Changing a nanobody against the UPF0235 protein RPB_0109

Our target was the UPF0235 protein RPB_0109 from Rhodopseudomonas palustris: MAEAWRYSAQGVAVAVRVTPRGDRDEIDGLETLSDGRPVVKLRVRAIADGGEANRAVIELLAKALGVPKRNVRLLSGATSRQKQIAIDGDPKSLGETLRQLTAAKPAG

Our starting nanobody, numbered sequentially along its chain, was: QLQLVESGGGLVQAGGSMRLSCAASGTIAYYIMGWHRQAPGKQRELVAKIDDDITYYDDSVKGRFTISRDNTKNTVYLQMNSLKVEDTAVYYCAAELWLDGDIQYWGQGTQVTVSS

Predicted starting complex, target first:
């Protein structure tokens, strides 16, 4: 089963799809795009796909994964809802946390 | 924005060796790094790529070319041995993100000319 992130010696690269203008900054789980590619669904309160949305995505992922904000960087998709994000840290620990954060959530 | 700058190209006699370098302006750790080449009048073609420690080579260069990377220096290398006239091309460094399969960043290229 393909994951929405890829392991590297320095951490993970994560594919995300961002919904702007949400009611809160939250990781919503996993989604499969129409071409079969898996992504982590995020929502952020930021109103645009510009610098505000990118900063919100970085802050959300840093908080959720328990890493410093400087460890989270945009690799691609600065003006797109589909982004790829580098997260520096122990790849195994980050992968386990991502699985927990993206597991199907019960309502509430 | 990752900027890629190739160097090391030039004129070399057939049977000779040459080493290309590609310096990146930032971390390359999360990319599949590669070398492509374009001979006059031909389409750009993949020569070699490296994904962490896993390498791929086009059949035309296998056994003669070696790709390597140094993530601490953000540099990718292509060692080219036993060069042939048909290796004459502009060589481009490339950074690819695995999800899309698309080359995200290209260098501007370095000319390699192999004379007989």
């Amino acid at each position: 089963m393909a994951e929405a992130w890829r392991y590297s010696a320095q951490g993970v690269a994560v594919a995300v799809r961002v919904t702007p203008r949400g009611d809160r900054d939250e990781i919503d789980g996993l989604e499969t795009l129409s071409d079969g590619r898996p992504v982590v669904k995020l929502r952020v309160r930021a109103i645009a796909d510009g610098g505000e949305a990118n900063r919100a995505v970085i802050e959300l992922l840093a908080k959720a994964l328990g890493v410093p904000k400087r460890n989270v960087r945009l690799l691609s998709g600065a003006t797109s809802r589909q982004k790829q994000i580098a997260i520096d840290g122990d790849p195994k620990s980050l992968g386990e946390t991502l699985r927990q954060l993206t597991a199907a959530k019960p309502a509430g | 924005q990752l900027q890629l700058v190739e160097s090391g190209g030039g004129l070399v006699q057939a049977g000779g060796s040459m080493r290309l370098s590609c310096a990146a302006s930032g971390t390359i750790a999360y990319y599949i790094m590669g070398w492509h080449r374009q001979a006059p009048g031909k389409q750009r073609e993949l020569v070699a790529k490296i994904d962490d420690d896993i390498t791929y080579y086009d059949d035309s260069v296998k056994g003669r070319f070696t790709i390597s990377r140094d993530n601490t220096k953000n540099t990718v290398y292509l060692q080219m041995n036993s060069l042939k006239v048909e290796d004459t091309a502009v060589y481009y460094c490339a950074a690819e993100l695995w999800l899309d399969g698309d080359i995200q960043y290209w260098g501007q290229g370095t000319q390699v000319t192999v004379s007989s």

The structures and binding effects you will meet here may be plausible, but all were computed and none measured.

We began with L99E, in the binder's CDR3 loop, and as a result predicted affinity was lost. A greasy leucine had become a charged glutamate, but neither version could be placed reliably on the target, so no contact explained the loss. The starting design remained the baseline.

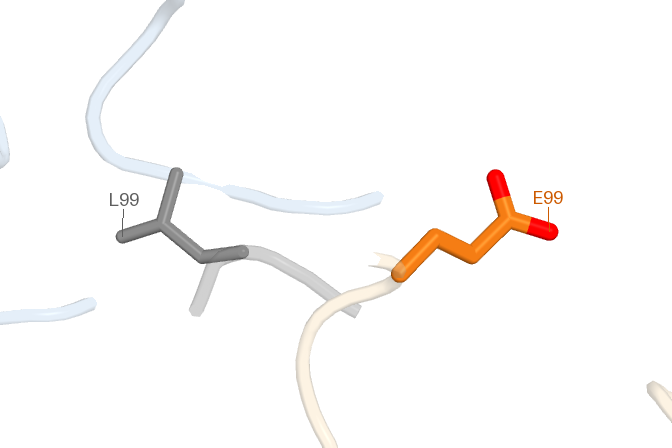
L99E, with the old binder overlaid on the new pose, the old side chain gray and the new one orange; target residues, blue in these close-ups, are here too distant to draw. Dashes in these pictures mark polar contacts in a single prediction; the text counts only contacts that most of the models share.

Once Y30H in CDR1 and L99D were made together, the binder was expected to grip more loosely than the baseline. There was still no trustworthy pose, and we could not divide the blame, although an acid at position 99 had again accompanied a loss.

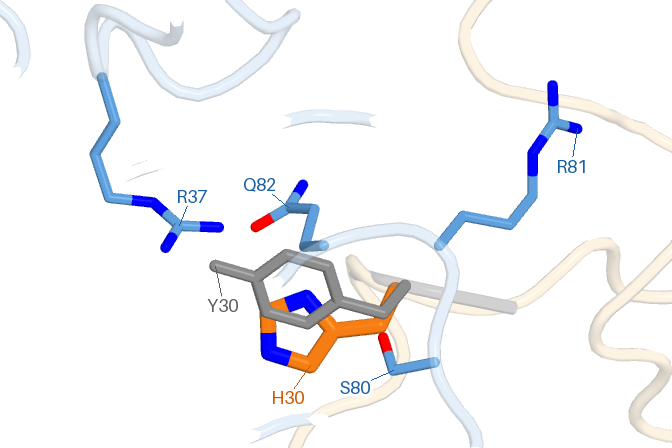
Y30H, with the old binder overlaid on the new pose, near target R37, S80, R81 and Q82.

Predicted affinity for the next variant, T27L, stayed about the same. This replaced a small polar CDR1 side chain with a hydrophobic one, but the binder's placement remained uncertain, and threonine was kept.

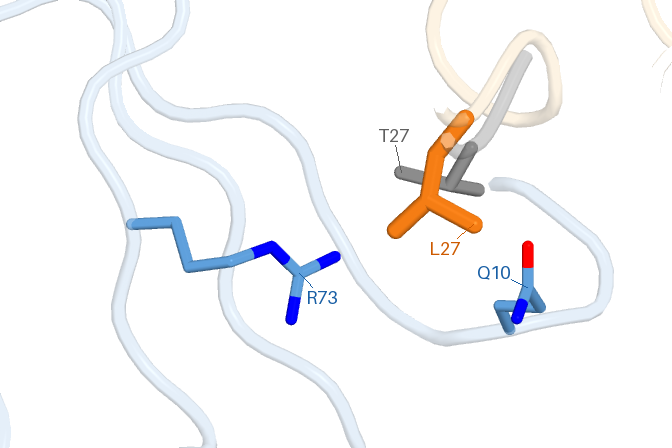
T27L with target Q10 and R73.

We then modeled D51S, in CDR2, and it appeared to leave binding unaffected. Removing the negative charge produced no settled pose to interpret, and the aspartate stayed.

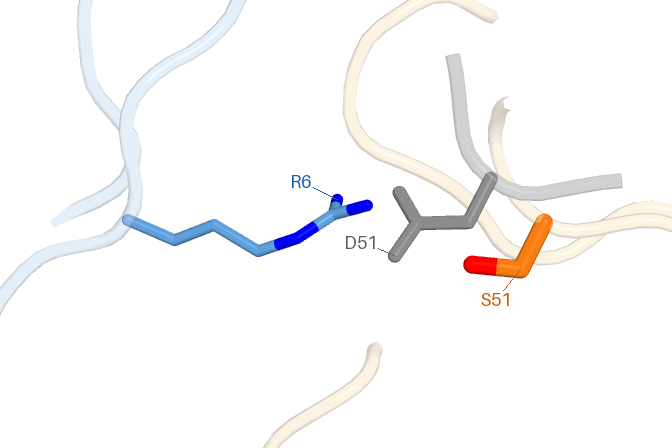
D51S with target R6.

As a result of W98E, in CDR3, computed affinity fell. Perhaps this loop needed hydrophobic surface more than another acid, but without dependable contacts that was only a guess.

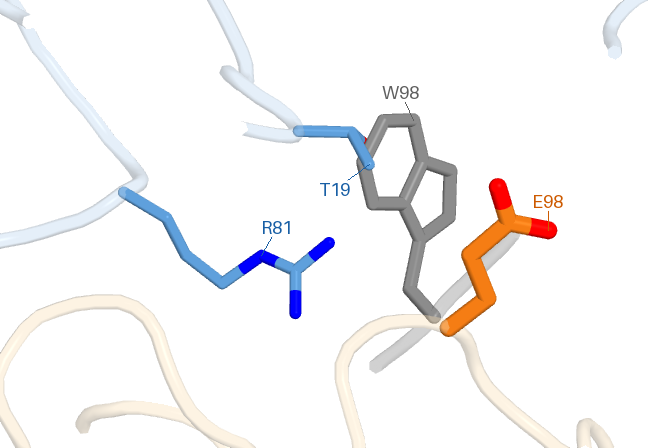
W98E, with the old binder overlaid on the new pose, near target T19 and R81.

With D51R and L99E both in place, the predicted grip was looser than the baseline's. The complex was again ill defined, so we learned only that reversing the charge at binder position 51 did not rescue L99E.

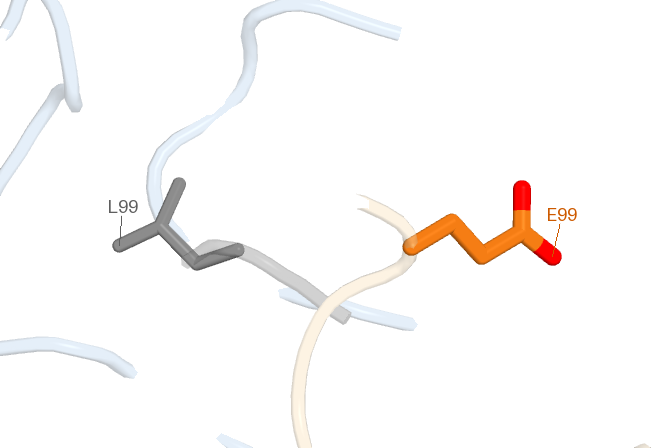
L99E from this pair, with the old binder overlaid on the new pose and no target residue in range.

For the variant carrying W98F and G101P, predicted affinity went up. Where there had been no reliable pose, the binder now sat against the target's strands. Its F98 rested on target A4, W5, R6, A13 and Q84, and its backbone hydrogen bonded to Q84. Binder P101 only grazed target R37. The smaller ring may have fitted this surface better, and proline may have stiffened CDR3, but neither change was tried alone. Both entered the baseline.

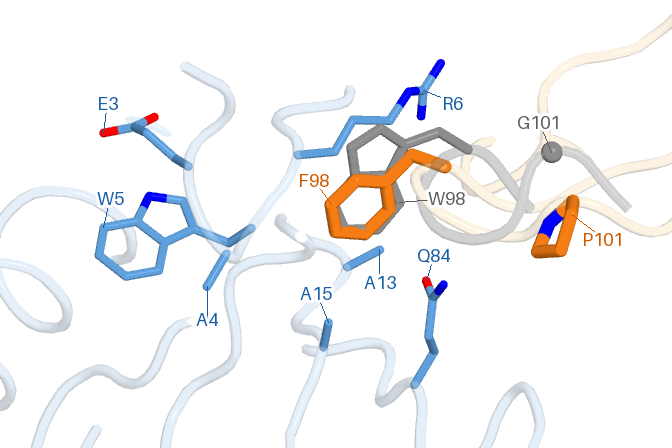
W98F and G101P with target E3, A4, W5, R6, A13, A15 and Q84.

Next we modeled L97S, and it appeared to impair binding severely. The binder's leucine had lain against target L75 and Q84, and with serine the defined pose disappeared altogether. A short polar side chain presumably could not cover that patch, which suggested that L97 anchored CDR3. Leucine stayed.

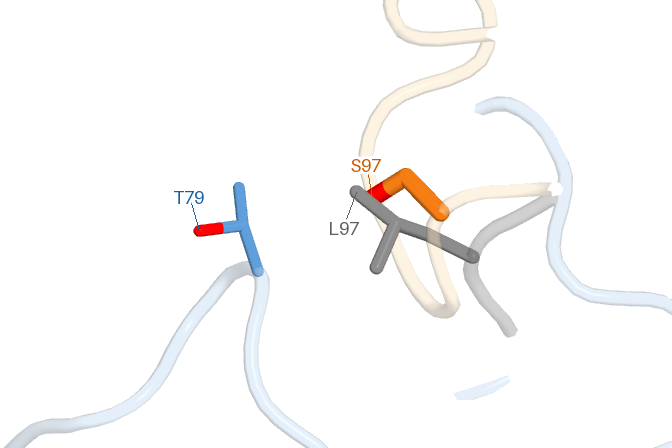
L97S, with the old binder overlaid on the new pose, near target T79.

As a result of D52W, in CDR2, predicted affinity was lost. The aspartate had scarcely reached target R6, whereas tryptophan covered R6, Y7 and S8 and hydrogen bonded to the Y7 backbone. Elsewhere, binder Y30 gained a hydrogen bond to the backbone of target D88, and binder L99 settled against target R37, while binder Y31 left target L75. These mostly added contacts did not explain the loss, and the change was dropped.

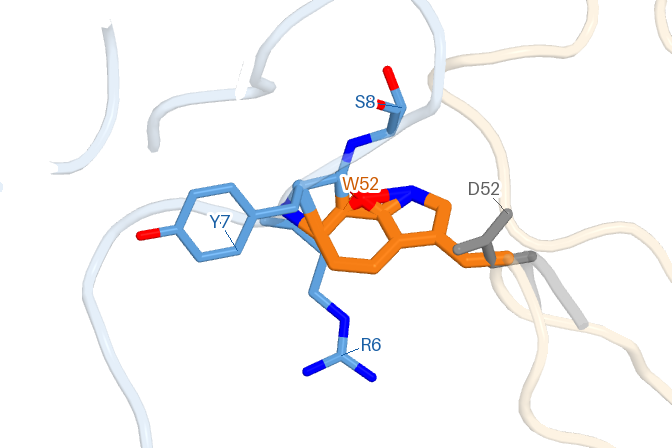
D52W with target R6, Y7 and S8.

Once Y105M was made, at the end of CDR3, the binder was expected to hold about as tightly as the baseline. Tyrosine had just brushed target L75, and methionine found no lasting partner, so the position was probably peripheral. Binder F98 gave up target A4, W5 and A13 while binder L99 picked up target W5, R6 and V14, possibly an even trade. The baseline stood.

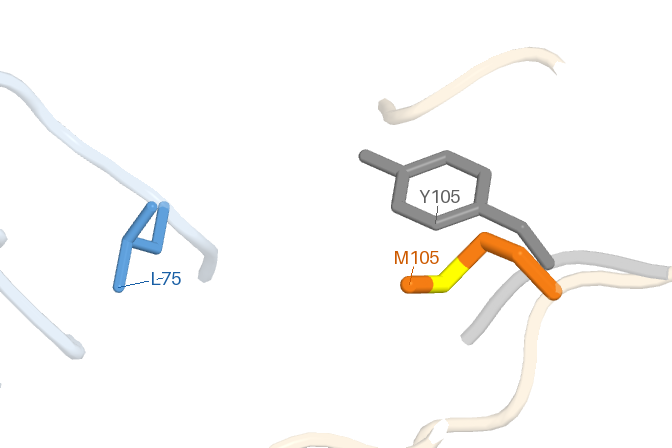
Y105M with target L75.

Predicted affinity for the Y30M variant went down. This CDR1 tyrosine had nestled among target Q10, G11, V12, A13, L75 and A86, hydrogen bonding to D88 and to the backbones of Q10 and I87. Methionine kept most of the packing but none of those bonds. Binder T27 also lost its hydrogen bond to target Q10, and gains elsewhere, including a salt bridge from binder D51 to target R6, did not compensate. The site seemed to want both the ring and its hydroxyl, and tyrosine was retained.

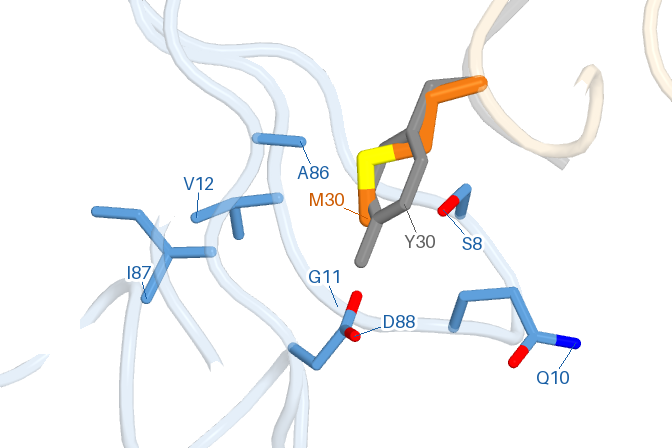
Y30M with target S8, Q10, G11, V12, A86, I87 and D88.

In the following step we modeled L99W, and it probably impaired binding. The binder's leucine had touched target P38 and made a backbone hydrogen bond to target R37. Tryptophan kept that bond and spread across target A4, W5, R6, V14, A15 and R37. However, binder F98 lost target A4 and W5, so the large ring may have competed with its own neighbor. The change was not kept.

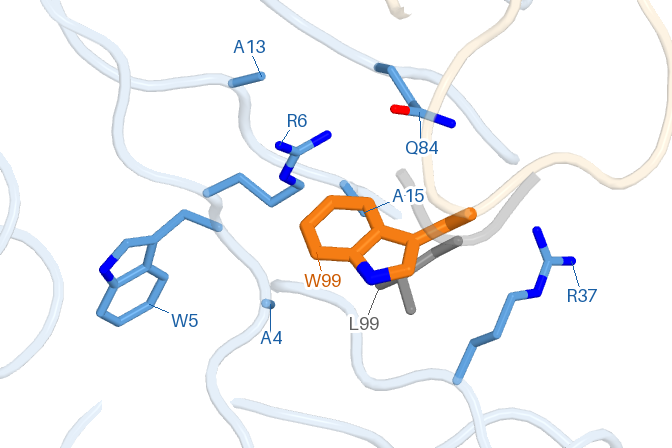
L99W with target A4, W5, R6, A13, A15, R37 and Q84.

As a result of I32T, in CDR1, predicted affinity was gained. Isoleucine and threonine both only skimmed target R6, so the differences lay elsewhere. The backbone of binder A29 gained a hydrogen bond to target S8, and binder L99 reached target R6 and A13. In exchange, binder T27, Y31 and F98 lost contacts with target Q10, L75 and A4, respectively. The smaller, more polar residue may have let the loops settle differently. I32T joined the baseline.

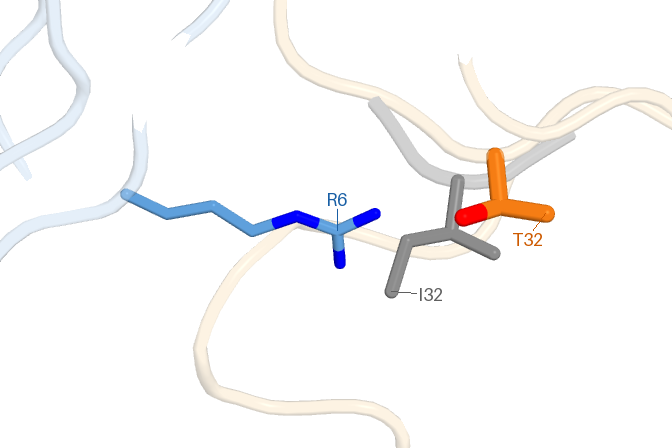
I32T with target R6.

Once I54R was made, in CDR2, the binder was predicted to grip slightly more tightly than the baseline. Neither residue kept up any contact with the target. Arginine generally suits a solvent-facing position better than isoleucine, but the interface offered no explanation for this small gain. The change was carried forward.

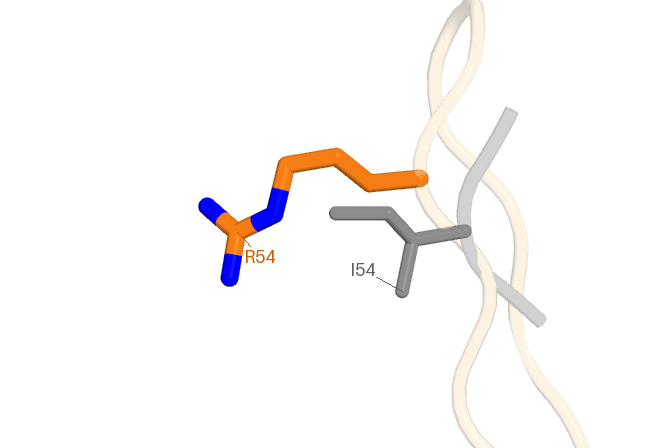
I54R, with no target residue near enough to draw.

Predicted affinity for the variant combining A29T and D51Y went down. Binder T29 still leaned on target Q10 but lacked alanine's backbone hydrogen bond to target S8. Binder Y51 traded the aspartate's salt bridge with target R6 for packing against R6 and Y7 and a hydrogen bond to the Y7 backbone. CDR1 gained other contacts, but binder F98 and L99 both lost target A13, and L99 also lost target Q84. Either change could have been responsible, and neither was kept.

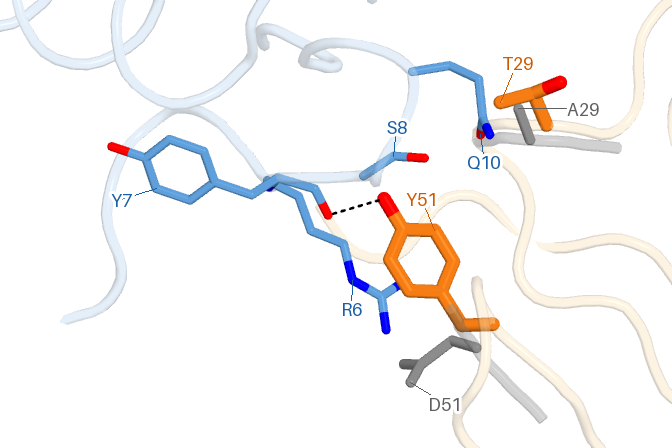
D51Y and A29T with target R6, Y7, S8 and Q10.

The best design overall therefore carried I32T, I54R, W98F and G101P. It was predicted to bind far better than the start, with moderate confidence in its modeled interface. Its sequence was: QLQLVESGGGLVQAGGSMRLSCAASGTIAYYTMGWHRQAPGKQRELVAKIDDDRTYYDDSVKGRFTISRDNTKNTVYLQMNSLKVEDTAVYYCAAELFLDPDIQYWGQGTQVTVSS

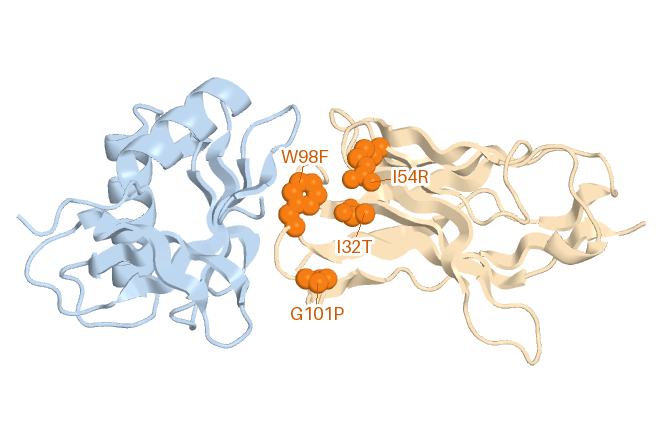
The whole final complex, with the target pale blue, the binder pale orange and the side chains that differ from the start as orange spheres.

So what did this target want? The predictions favored a hydrophobic CDR3 stretch laid across its strands. Binder L97 covered target L75 and Q84, binder F98 met target R6 and A13 while bonding through its backbone to Q84, and binder L99 spanned target W5, R6, A13 to A15 and Q84. In CDR1 they favored tyrosine at position 30, for packing and hydrogen bonding together, and threonine over isoleucine at 32, with a small alanine at 29 whose backbone bonded to target S8.

Around that core, the favored design used aspartates. Binder D51 and D100 formed salt bridges with target R6 and R37, respectively, and binder D52 bonded to the backbone of target A9. The value of those bridges was less certain, since D100 was never varied and D51 was changed alone only before a pose had emerged.

The predictions argued most strongly against serine at binder position 97. They also disfavored acids at 98 or 99, at least in the starting design, methionine at 30, and tryptophan at 52 and probably at 99. At those last two positions, a bigger side chain touched more of the target without improving predicted binding.